The target, a type II toxin-antitoxin system RelE/ParE family toxin: MLQIVFNKISAAEVSSIPTLEQLDLLGDFQVSESTLQTLDDARFGKMEKDGKILYRYVAKDYRIYFEVIEGKVIVHRVLHANSLNDFLFRTNISPTAGEDEILSQSKHFWKLIDEGKNASKA

The starting design, a 93-residue minibinder: DDDKKLREAGIRLLEKMKIFLKFRDKLYKNELFRKAAEKIDDEVDELEEGIEKGKLSFEEIIEKIEELLRILEKLLKVFERIMKSKEEEEEEQ

This is the structural model for those sequences.
Amino acid sequence: MLQIVFNKISAAEVSSIPTLEQLDLLGDFQVSESTLQTLDDARFGKMEKDGKILYRYVAKDYRIYFEVIEGKVIVHRVLHANSLNDFLFRTNISPTAGEDEILSQSKHFWKLIDEGKNASKA
Amino acid sequence: DDDKKLREAGIRLLEKMKIFLKFRDKLYKNELFRKAAEKIDDEVDELEEGIEKGKLSFEEIIEKIEELLRILEKLLKVFERIMKSKEEEEEEQ
Repeated sequence: MLQIVFNKISAAEVSSIPTLEQLDLLGDFQVSESTLQTLDDARFGKMEKDGKILYRYVAKDYRIYFEVIEGKVIVHRVLHANSLNDFLFRTNISPTAGEDEILSQSKHFWKLIDEGKNASKA
Repeated sequence: DDDKKLREAGIRLLEKMKIFLKFRDKLYKNELFRKAAEKIDDEVDELEEGIEKGKLSFEEIIEKIEELLRILEKLLKVFERIMKSKEEEEEEQ
């Protein structure tokens, strides 16, 4: 199991989740190298921009966005699906596009990720 | 029956509270865990007040203890996993 590291932004986002739901999310969120290599767990997904890989984990109504750096999981954002709706519904003509593909095309989404990536360590 | 359930729930709560109190300062200092630790403290205070004022039935007391145990057990398990991983990295340096 890879070490999981939160920053000030992603830790605050987890903190805003109701306590039992927050603890379930943290307890279920476990990452192994084999899971990331195979992506055979449907909760995990992969997005790419400029040669860098961003991973996504689905926890019911939440999405955890992270990178793997030096064998550690660095959590950039923990977002509620509702906060992503503006990105998802702006492409009215692509009902077959997956959530990850739609978001990967959004400058605003990548700005959110970069804000988390640049946050200080929690 | 209710007396047995209350005794058993109370013993379990005391066991987990001893562990929580041992790590309470670390929990409060960590942004990830501070609100959960605050909720534990608040729920304990509410339970104590409800018992002292005689406002809770035995069934209500057991229910509140069981709810508190669910939060407490999850919190301690997650805290151990995350803080153990952090401590292992610090020892390698």

The site centered on a helical stretch of the target presenting Leu20, Leu23 and Leu26, with Thr19 and Asp24 alongside. Target Phe6, Ala11 and Val14 formed a second nonpolar patch, and Gln3 and Lys72 a polar edge. The binder laid its third helix across the leucines and out to that edge, while a loop covered the second patch. All structures and outcomes here were computed, and none was confirmed by experiment. Each step edited the incumbent, meaning the best binder so far.

Step 1 changed alanine 36 to aspartate, lysine 74 to arginine and leucine 75 to proline, and the predicted effect was much weaker binding. Binder Lys74 and Leu75 had rested against target Leu23, with the lysine also forming a salt bridge to target Asp24. The variant could not be placed reliably. A helix-breaking proline and a charge near a nonpolar surface were both plausible causes.

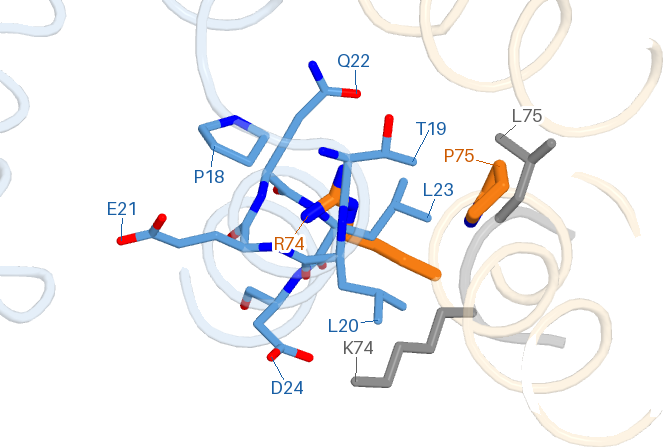
Lysine 74 to arginine and leucine 75 to proline, overlaid on the earlier pose, with old side chains gray, new ones orange and target residues, including Leu20, Leu23 and Asp24, blue. Each close-up shows one of several predicted models, with close polar atoms joined by dashes; a bond that most other predictions lack is treated as absent in the text.

With alanine 36 to leucine and isoleucine 71 to alanine in step 2, predicted binding weakened sharply. Binder Ala36 had only grazed target Thr19 and Gln22, while Ile71 had covered target Leu20. No dependable complex emerged. Shrinking the isoleucine may have removed useful nonpolar contact, though the pair could not be judged separately.

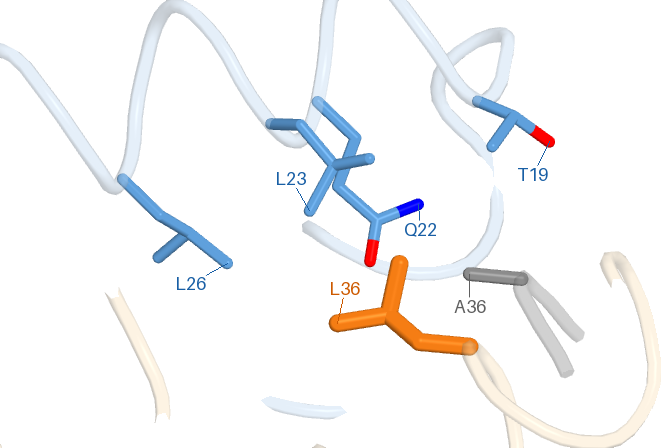
Alanine 36 to leucine, near target Thr19, Gln22, Leu23 and Leu26.

Step 3, arginine 81 to methionine with glutamate 89 to alanine, was likely a setback. Binder Arg81 had donated a hydrogen bond to the backbone of target Leu26, and Glu89 had made a hydrogen bond to target Gln3 and a salt bridge to target Lys72. The methionine merely brushed target Gln30, and the alanine scarcely reached the old partners. Neither side chain could form such polar bonds, which probably explained the loss.

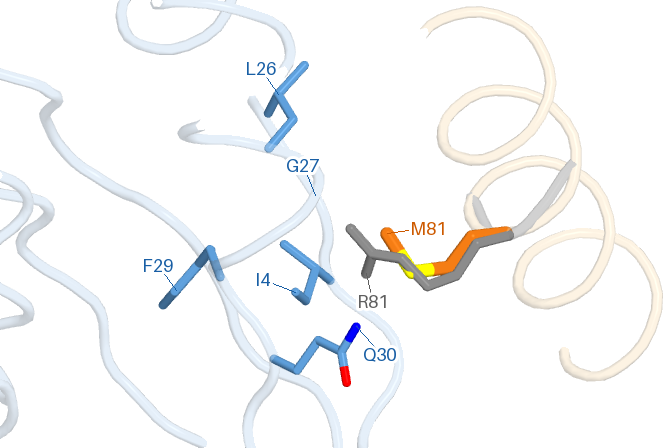
Arginine 81 to methionine, beside target Leu26, Gly27 and Gln30.

Step 4 built glutamate 31 to phenylalanine and arginine 81 to valine into the incumbent, giving a much weaker predicted binder. The phenylalanine lay against target Ala11, as the glutamate had. The short valine lost the bond to the backbone of target Leu26 and found no lasting partner, making it the more obvious suspect.

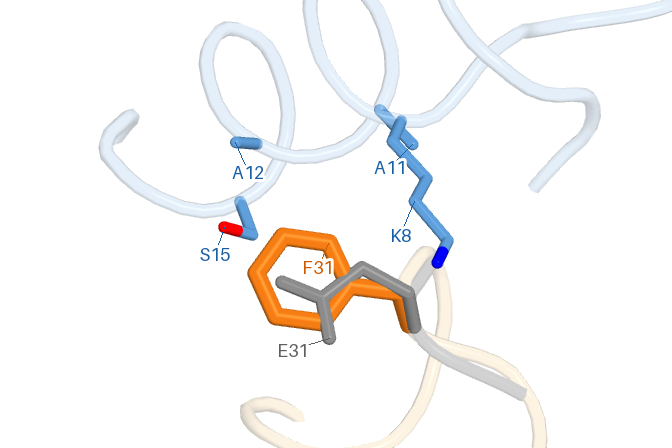
Glutamate 31 to phenylalanine, with target Lys8, Ala11 and Ser15.

The valine 78 to leucine variant of step 5 looked, in prediction, like a worse binder than the incumbent. Both side chains met target Leu26, and binder Leu32 now reached it too, so the contacts did not explain the decline. The longer leucine may simply have fitted the space less well.

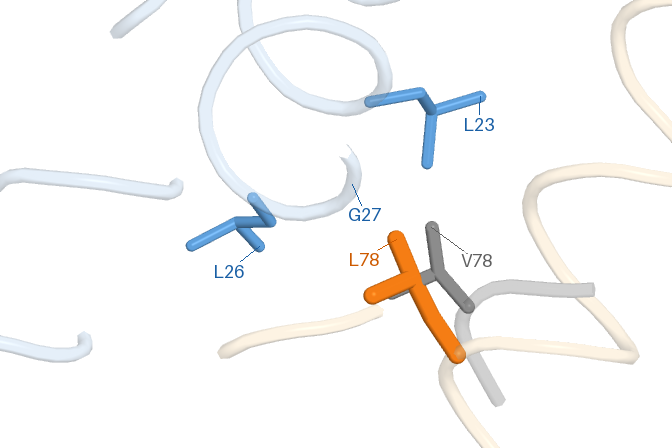
Valine 78 to leucine, beside target Leu23, Leu26 and Gly27.

Step 6 evaluated lysine 35 to asparagine, isoleucine 71 to tryptophan and glutamate 89 to threonine, and the computed call was strongly unfavorable. Binder position 35 stayed marginal, while the tryptophan spread from target Leu20 onto Thr19 and Leu23. The threonine, however, lost target Gln3 and Lys72, and binder Ser85 also parted from that glutamine. Broader nonpolar coverage apparently did not make up for releasing the polar edge.

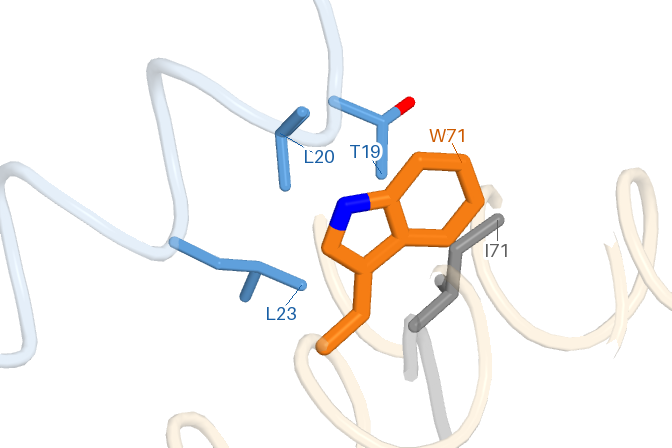
Isoleucine 71 to tryptophan, with target Thr19, Leu20 and Leu23.

In step 7, the expected effect of lysine 74 to threonine and serine 85 to threonine was far weaker binding, as modelled. Binder Thr74 still met target Leu23, and Thr85 kept the contact with target Gln3. The salt bridge to target Asp24 disappeared, suggesting that the lysine's charge and reach mattered, although that edit was not tested alone.

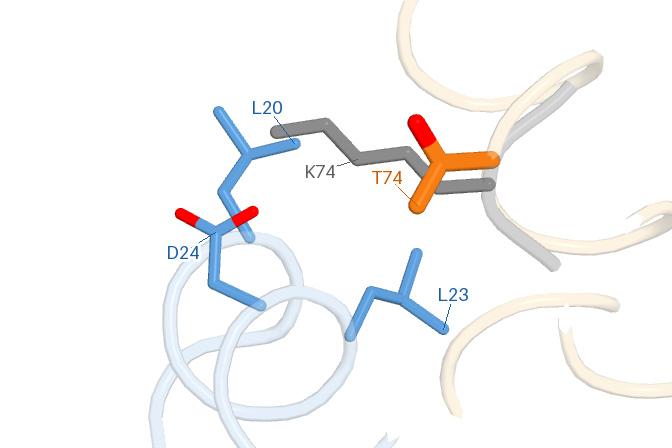
Lysine 74 to threonine, near target Leu20, Leu23 and Asp24.

With isoleucine 71 to lysine, arginine 81 to methionine and glutamate 89 to alanine in step 8, modelled binding fell steeply. The methionine lay against target Gly27 and Gln30 without the backbone bond, the alanine lost the salt bridge, and the lysine only skimmed target Leu20 and Leu23. Step 3 had suffered less from the same edits without the lysine, implying an added cost for replacing isoleucine with a charge beside these leucines.

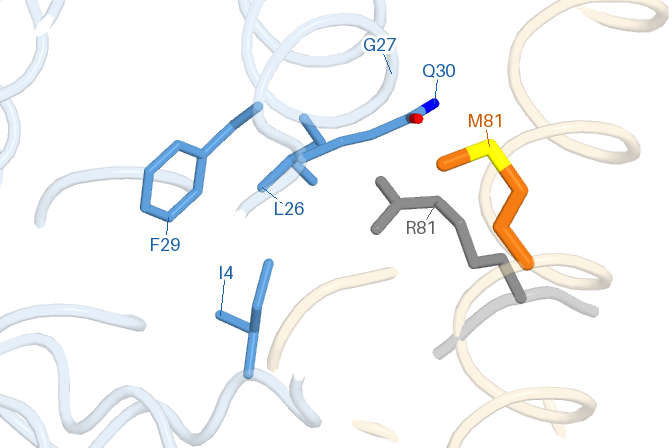
Arginine 81 to methionine, among target Leu26, Gly27, Phe29 and Gln30.

Step 9, combining phenylalanine 23 to lysine, arginine 70 to glutamate and serine 85 to methionine, was likely an improvement. Binder Glu70 settled against target Leu20, which the arginine had hardly reached. Binder Met85 met target Gln3 as the serine had, and binder position 23 stayed off the interface. The closer fit at the target leucine may have helped, but no edit could be credited alone. All three were carried forward in the new incumbent.

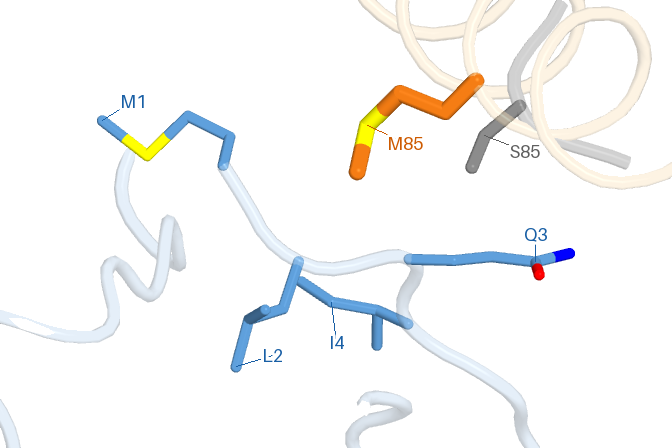
Serine 85 to methionine, beside target Met1, Leu2, Gln3 and Ile4.

Step 10 introduced glutamate 31 to tryptophan, glutamate 70 to methionine and glutamate 89 to histidine, and the variant was the weaker predicted binder. Binder Glu31 had touched target Ala11 and made a backbone hydrogen bond to target Ser15; the tryptophan leaned on target Lys8 instead. The methionine retained target Leu20, while the histidine replaced the salt bridge to target Lys72 with a hydrogen bond. Either the altered loop contacts or the lost charge pair could have been responsible.

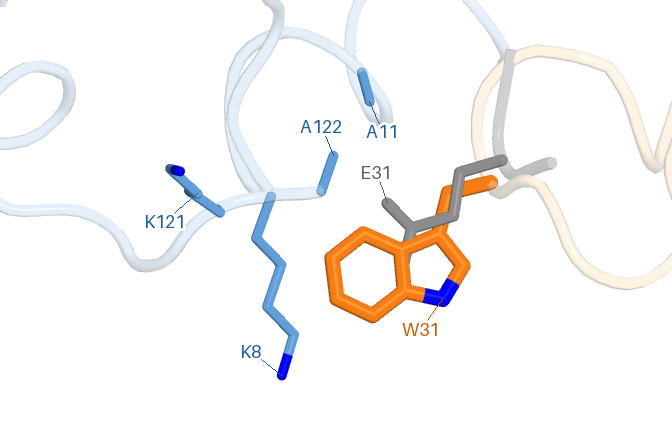
Glutamate 31 to tryptophan, with target Lys8, Ala11, Lys121 and Ala122.

The step 11 variant, leucine 32 to histidine with glutamate 70 to lysine, looked like a far worse binder when modelled. Binder Leu32 had nestled among target Phe6, Ala11 and Val14, and Glu70 had adjoined target Leu20. The variant's position was uncertain. Polar histidine probably suited the nonpolar patch poorly, though the charge reversal may have contributed.

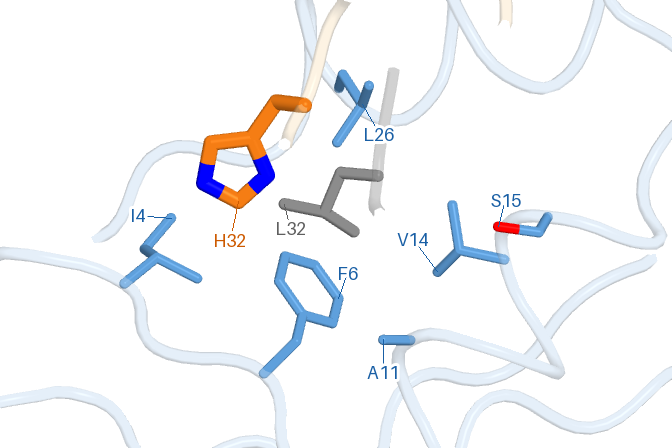
Leucine 32 to histidine, among target Phe6, Ala11 and Val14.

Step 12 assessed valine 78 to lysine and arginine 81 to alanine, and the prediction was heavily unfavorable. Both original residues had held target Leu26, the valine through nonpolar contact and the arginine through its backbone bond, with a further contact to target Gln30. No convincing arrangement remained, plausibly because both holds were disturbed at once.

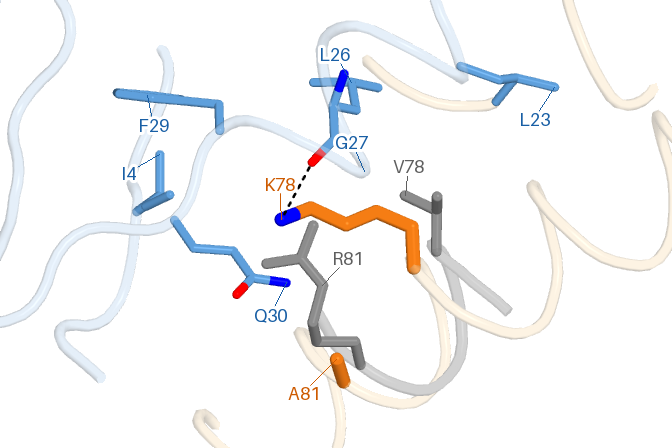
Valine 78 to lysine and arginine 81 to alanine, near target Leu23, Leu26 and Gln30.

Step 13 changed methionine 85 to alanine, and the computed effect was neither stronger nor weaker binding. Contact with target Gln3 dwindled to a light touch at no evident cost, suggesting that the methionine's bulk had not driven the gain in step 9. The incumbent kept Met85.

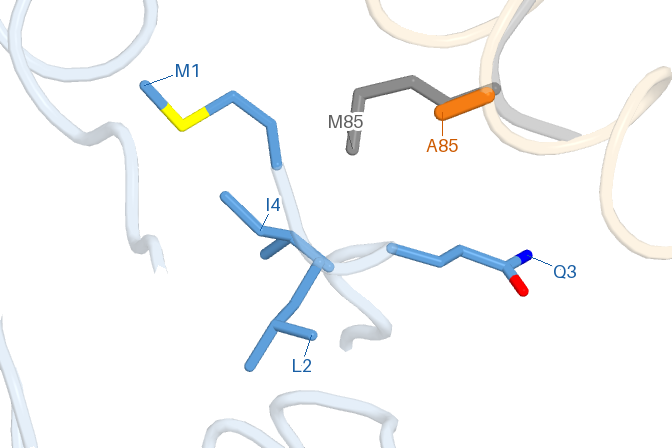
Methionine 85 to alanine, beside target Met1 and Gln3.

With valine 78 to glycine in step 14, expected binding weakened. The glycine lost target Leu26, and new contacts from binder Phe33, Ala36 and Lys74, to target Leu26, Leu23 and Asp24 respectively, did not compensate. Glycine may also have loosened the helix. Together with step 5, this pointed to a space suited to valine's size.

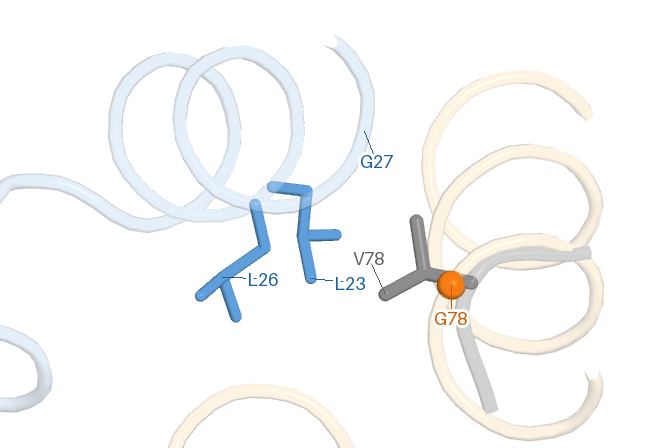
Valine 78 to glycine, with target Leu23, Leu26 and Gly27.

Step 15, leucine 32 to phenylalanine with arginine 81 to glutamine, was likely a major setback. The phenylalanine kept the leucine's partners and added target Leu26, while the glutamine bonded to target Gln30 instead of the Leu26 backbone. Binder Lys35 and Glu89 also lost their close fit against target Ser15 and Lys72, respectively. Removing the arginine was again a plausible cause, although the larger ring might have shifted the binder.

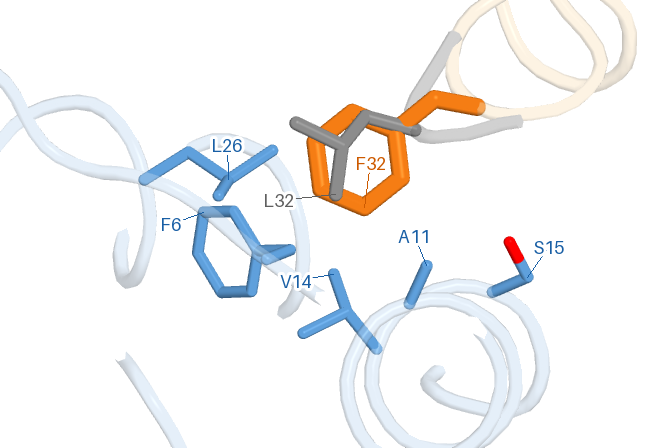
Leucine 32 to phenylalanine, among target Phe6, Ala11, Val14 and Leu26.

Step 16 built leucine 32 to serine, isoleucine 71 to phenylalanine and lysine 74 to tryptophan into the incumbent, producing a far weaker computed binder. It had no trustworthy placement. Serine was presumably too small and polar for the patch around target Phe6, tryptophan could not form a salt bridge with target Asp24, and the new rings may have crowded target Leu20 and Leu23.

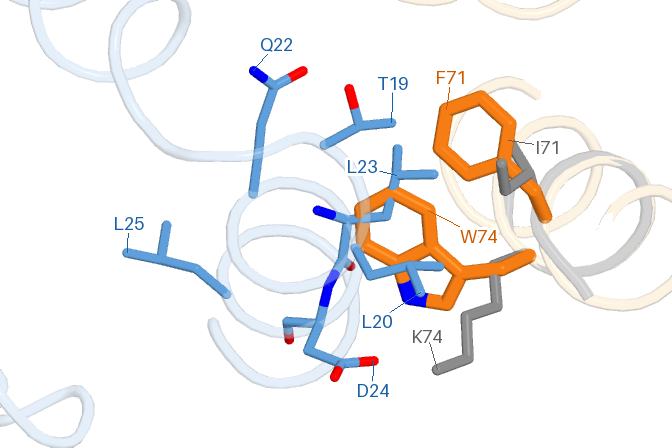
Lysine 74 to tryptophan and isoleucine 71 to phenylalanine, overlaid on the earlier pose near target Leu20, Leu23 and Asp24.

In step 17, the variant with glutamate 31 to tyrosine, leucine 32 to aspartate and lysine 39 to glutamine looked like a much worse binder in prediction. The original loop residues had engaged target Phe6, Ala11, Val14 and Ser15, and the lysine had met target Thr19. The new complex was too uncertain to read. Placing a carboxylate on the nonpolar patch seemed the likeliest problem.

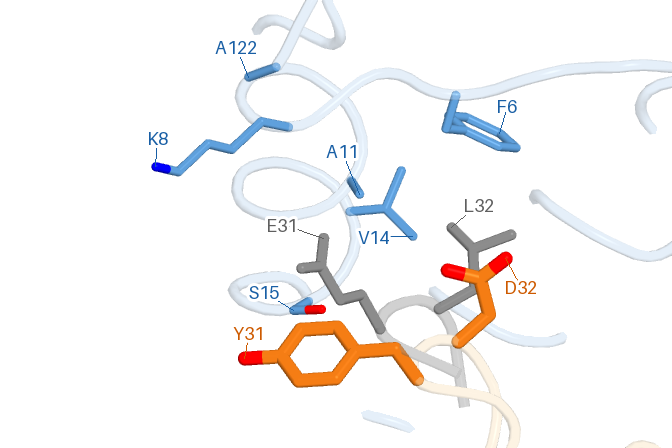
Leucine 32 to aspartate and glutamate 31 to tyrosine, with target Phe6, Ala11, Val14 and Ser15.

Step 18 evaluated alanine 36 to leucine and isoleucine 82 to tyrosine, and the computed call was favorable. Binder Leu36 reached target Gln22 and Leu23, and Tyr82 met target Ile4, where their predecessors had made little or no contact. Binder Leu32, Ile71 and Arg81 gained target Leu26, Thr19 and Gly27, respectively, while Met85 left target Gln3. The larger side chains appeared to fill unused space, and both joined the incumbent. The same leucine had featured in step 2, which cast further suspicion on the alanine at binder position 71 there.

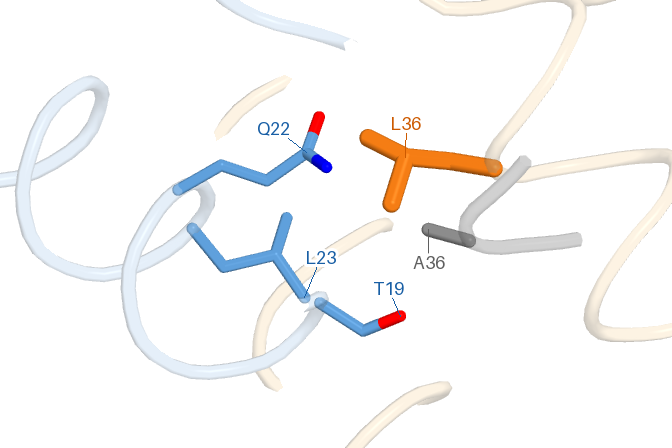
Alanine 36 to leucine, beside target Thr19, Gln22 and Leu23.

Step 19 changed glutamate 92 to arginine, and the predicted effect was stronger binding. Neither residue made sustained contact with the target, but binder Tyr82 gained a hydrogen bond to the backbone of target Leu26. Direct contacts did not explain the benefit, which may have come from longer-range electrostatics or a small shift of the helix. The edit was kept.

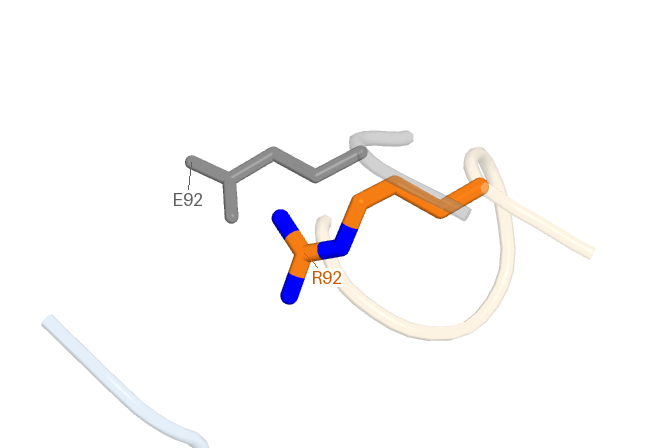
Glutamate 92 to arginine, with no target residue near enough to be drawn.

That variant was the best design overall, predicted to bind far better than the start: DDDKKLREAGIRLLEKMKIFLKKRDKLYKNELFRKLAEKIDDEVDELEEGIEKGKLSFEEIIEKIEELLEILEKLLKVFERYMKMKEEEEERQ

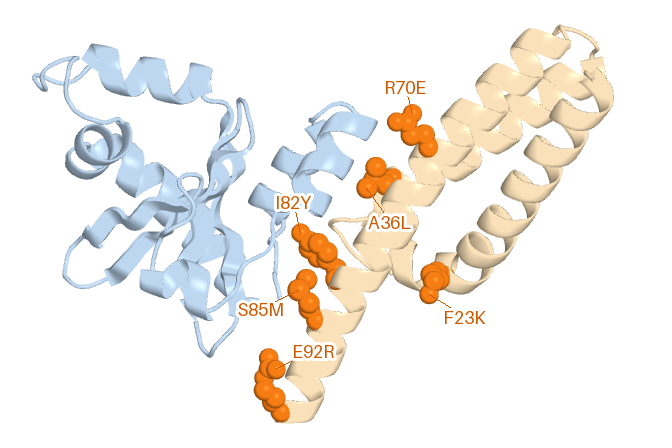
The whole final complex, with the target pale blue, the binder pale orange and side chains that differ from the start as orange spheres.

The predictions favored a fitted nonpolar core. Binder Leu32 covered target Phe6, Ala11, Val14 and Leu26, while binder Leu36, Ile71, Leu75 and a compact Val78 lined the target helix bearing Leu20, Leu23 and Leu26. Binder Tyr82 added a ring against target Ile4 and Leu26, and Glu70 flanked target Leu20, though these, like binder Leu36, arrived only alongside other edits.

Around that core, the predictions favored long charged side chains: binder Lys74 opposite target Asp24, Arg81 bonding to the target backbone at Leu26, Gly27 and Phe29, and Glu89 beside target Gln3 and Lys72. Every variant replacing one of these fared worse, though always with accompanying edits. Binder position 85 tolerated alanine, and position 92 did better with arginine than glutamate. The changes to avoid, on this computed evidence, were polar residues at binder position 32, a small or charged residue at 71, a larger or smaller one at 78, proline or glycine in the contact helix, and trading the surrounding polar bonds for extra bulk.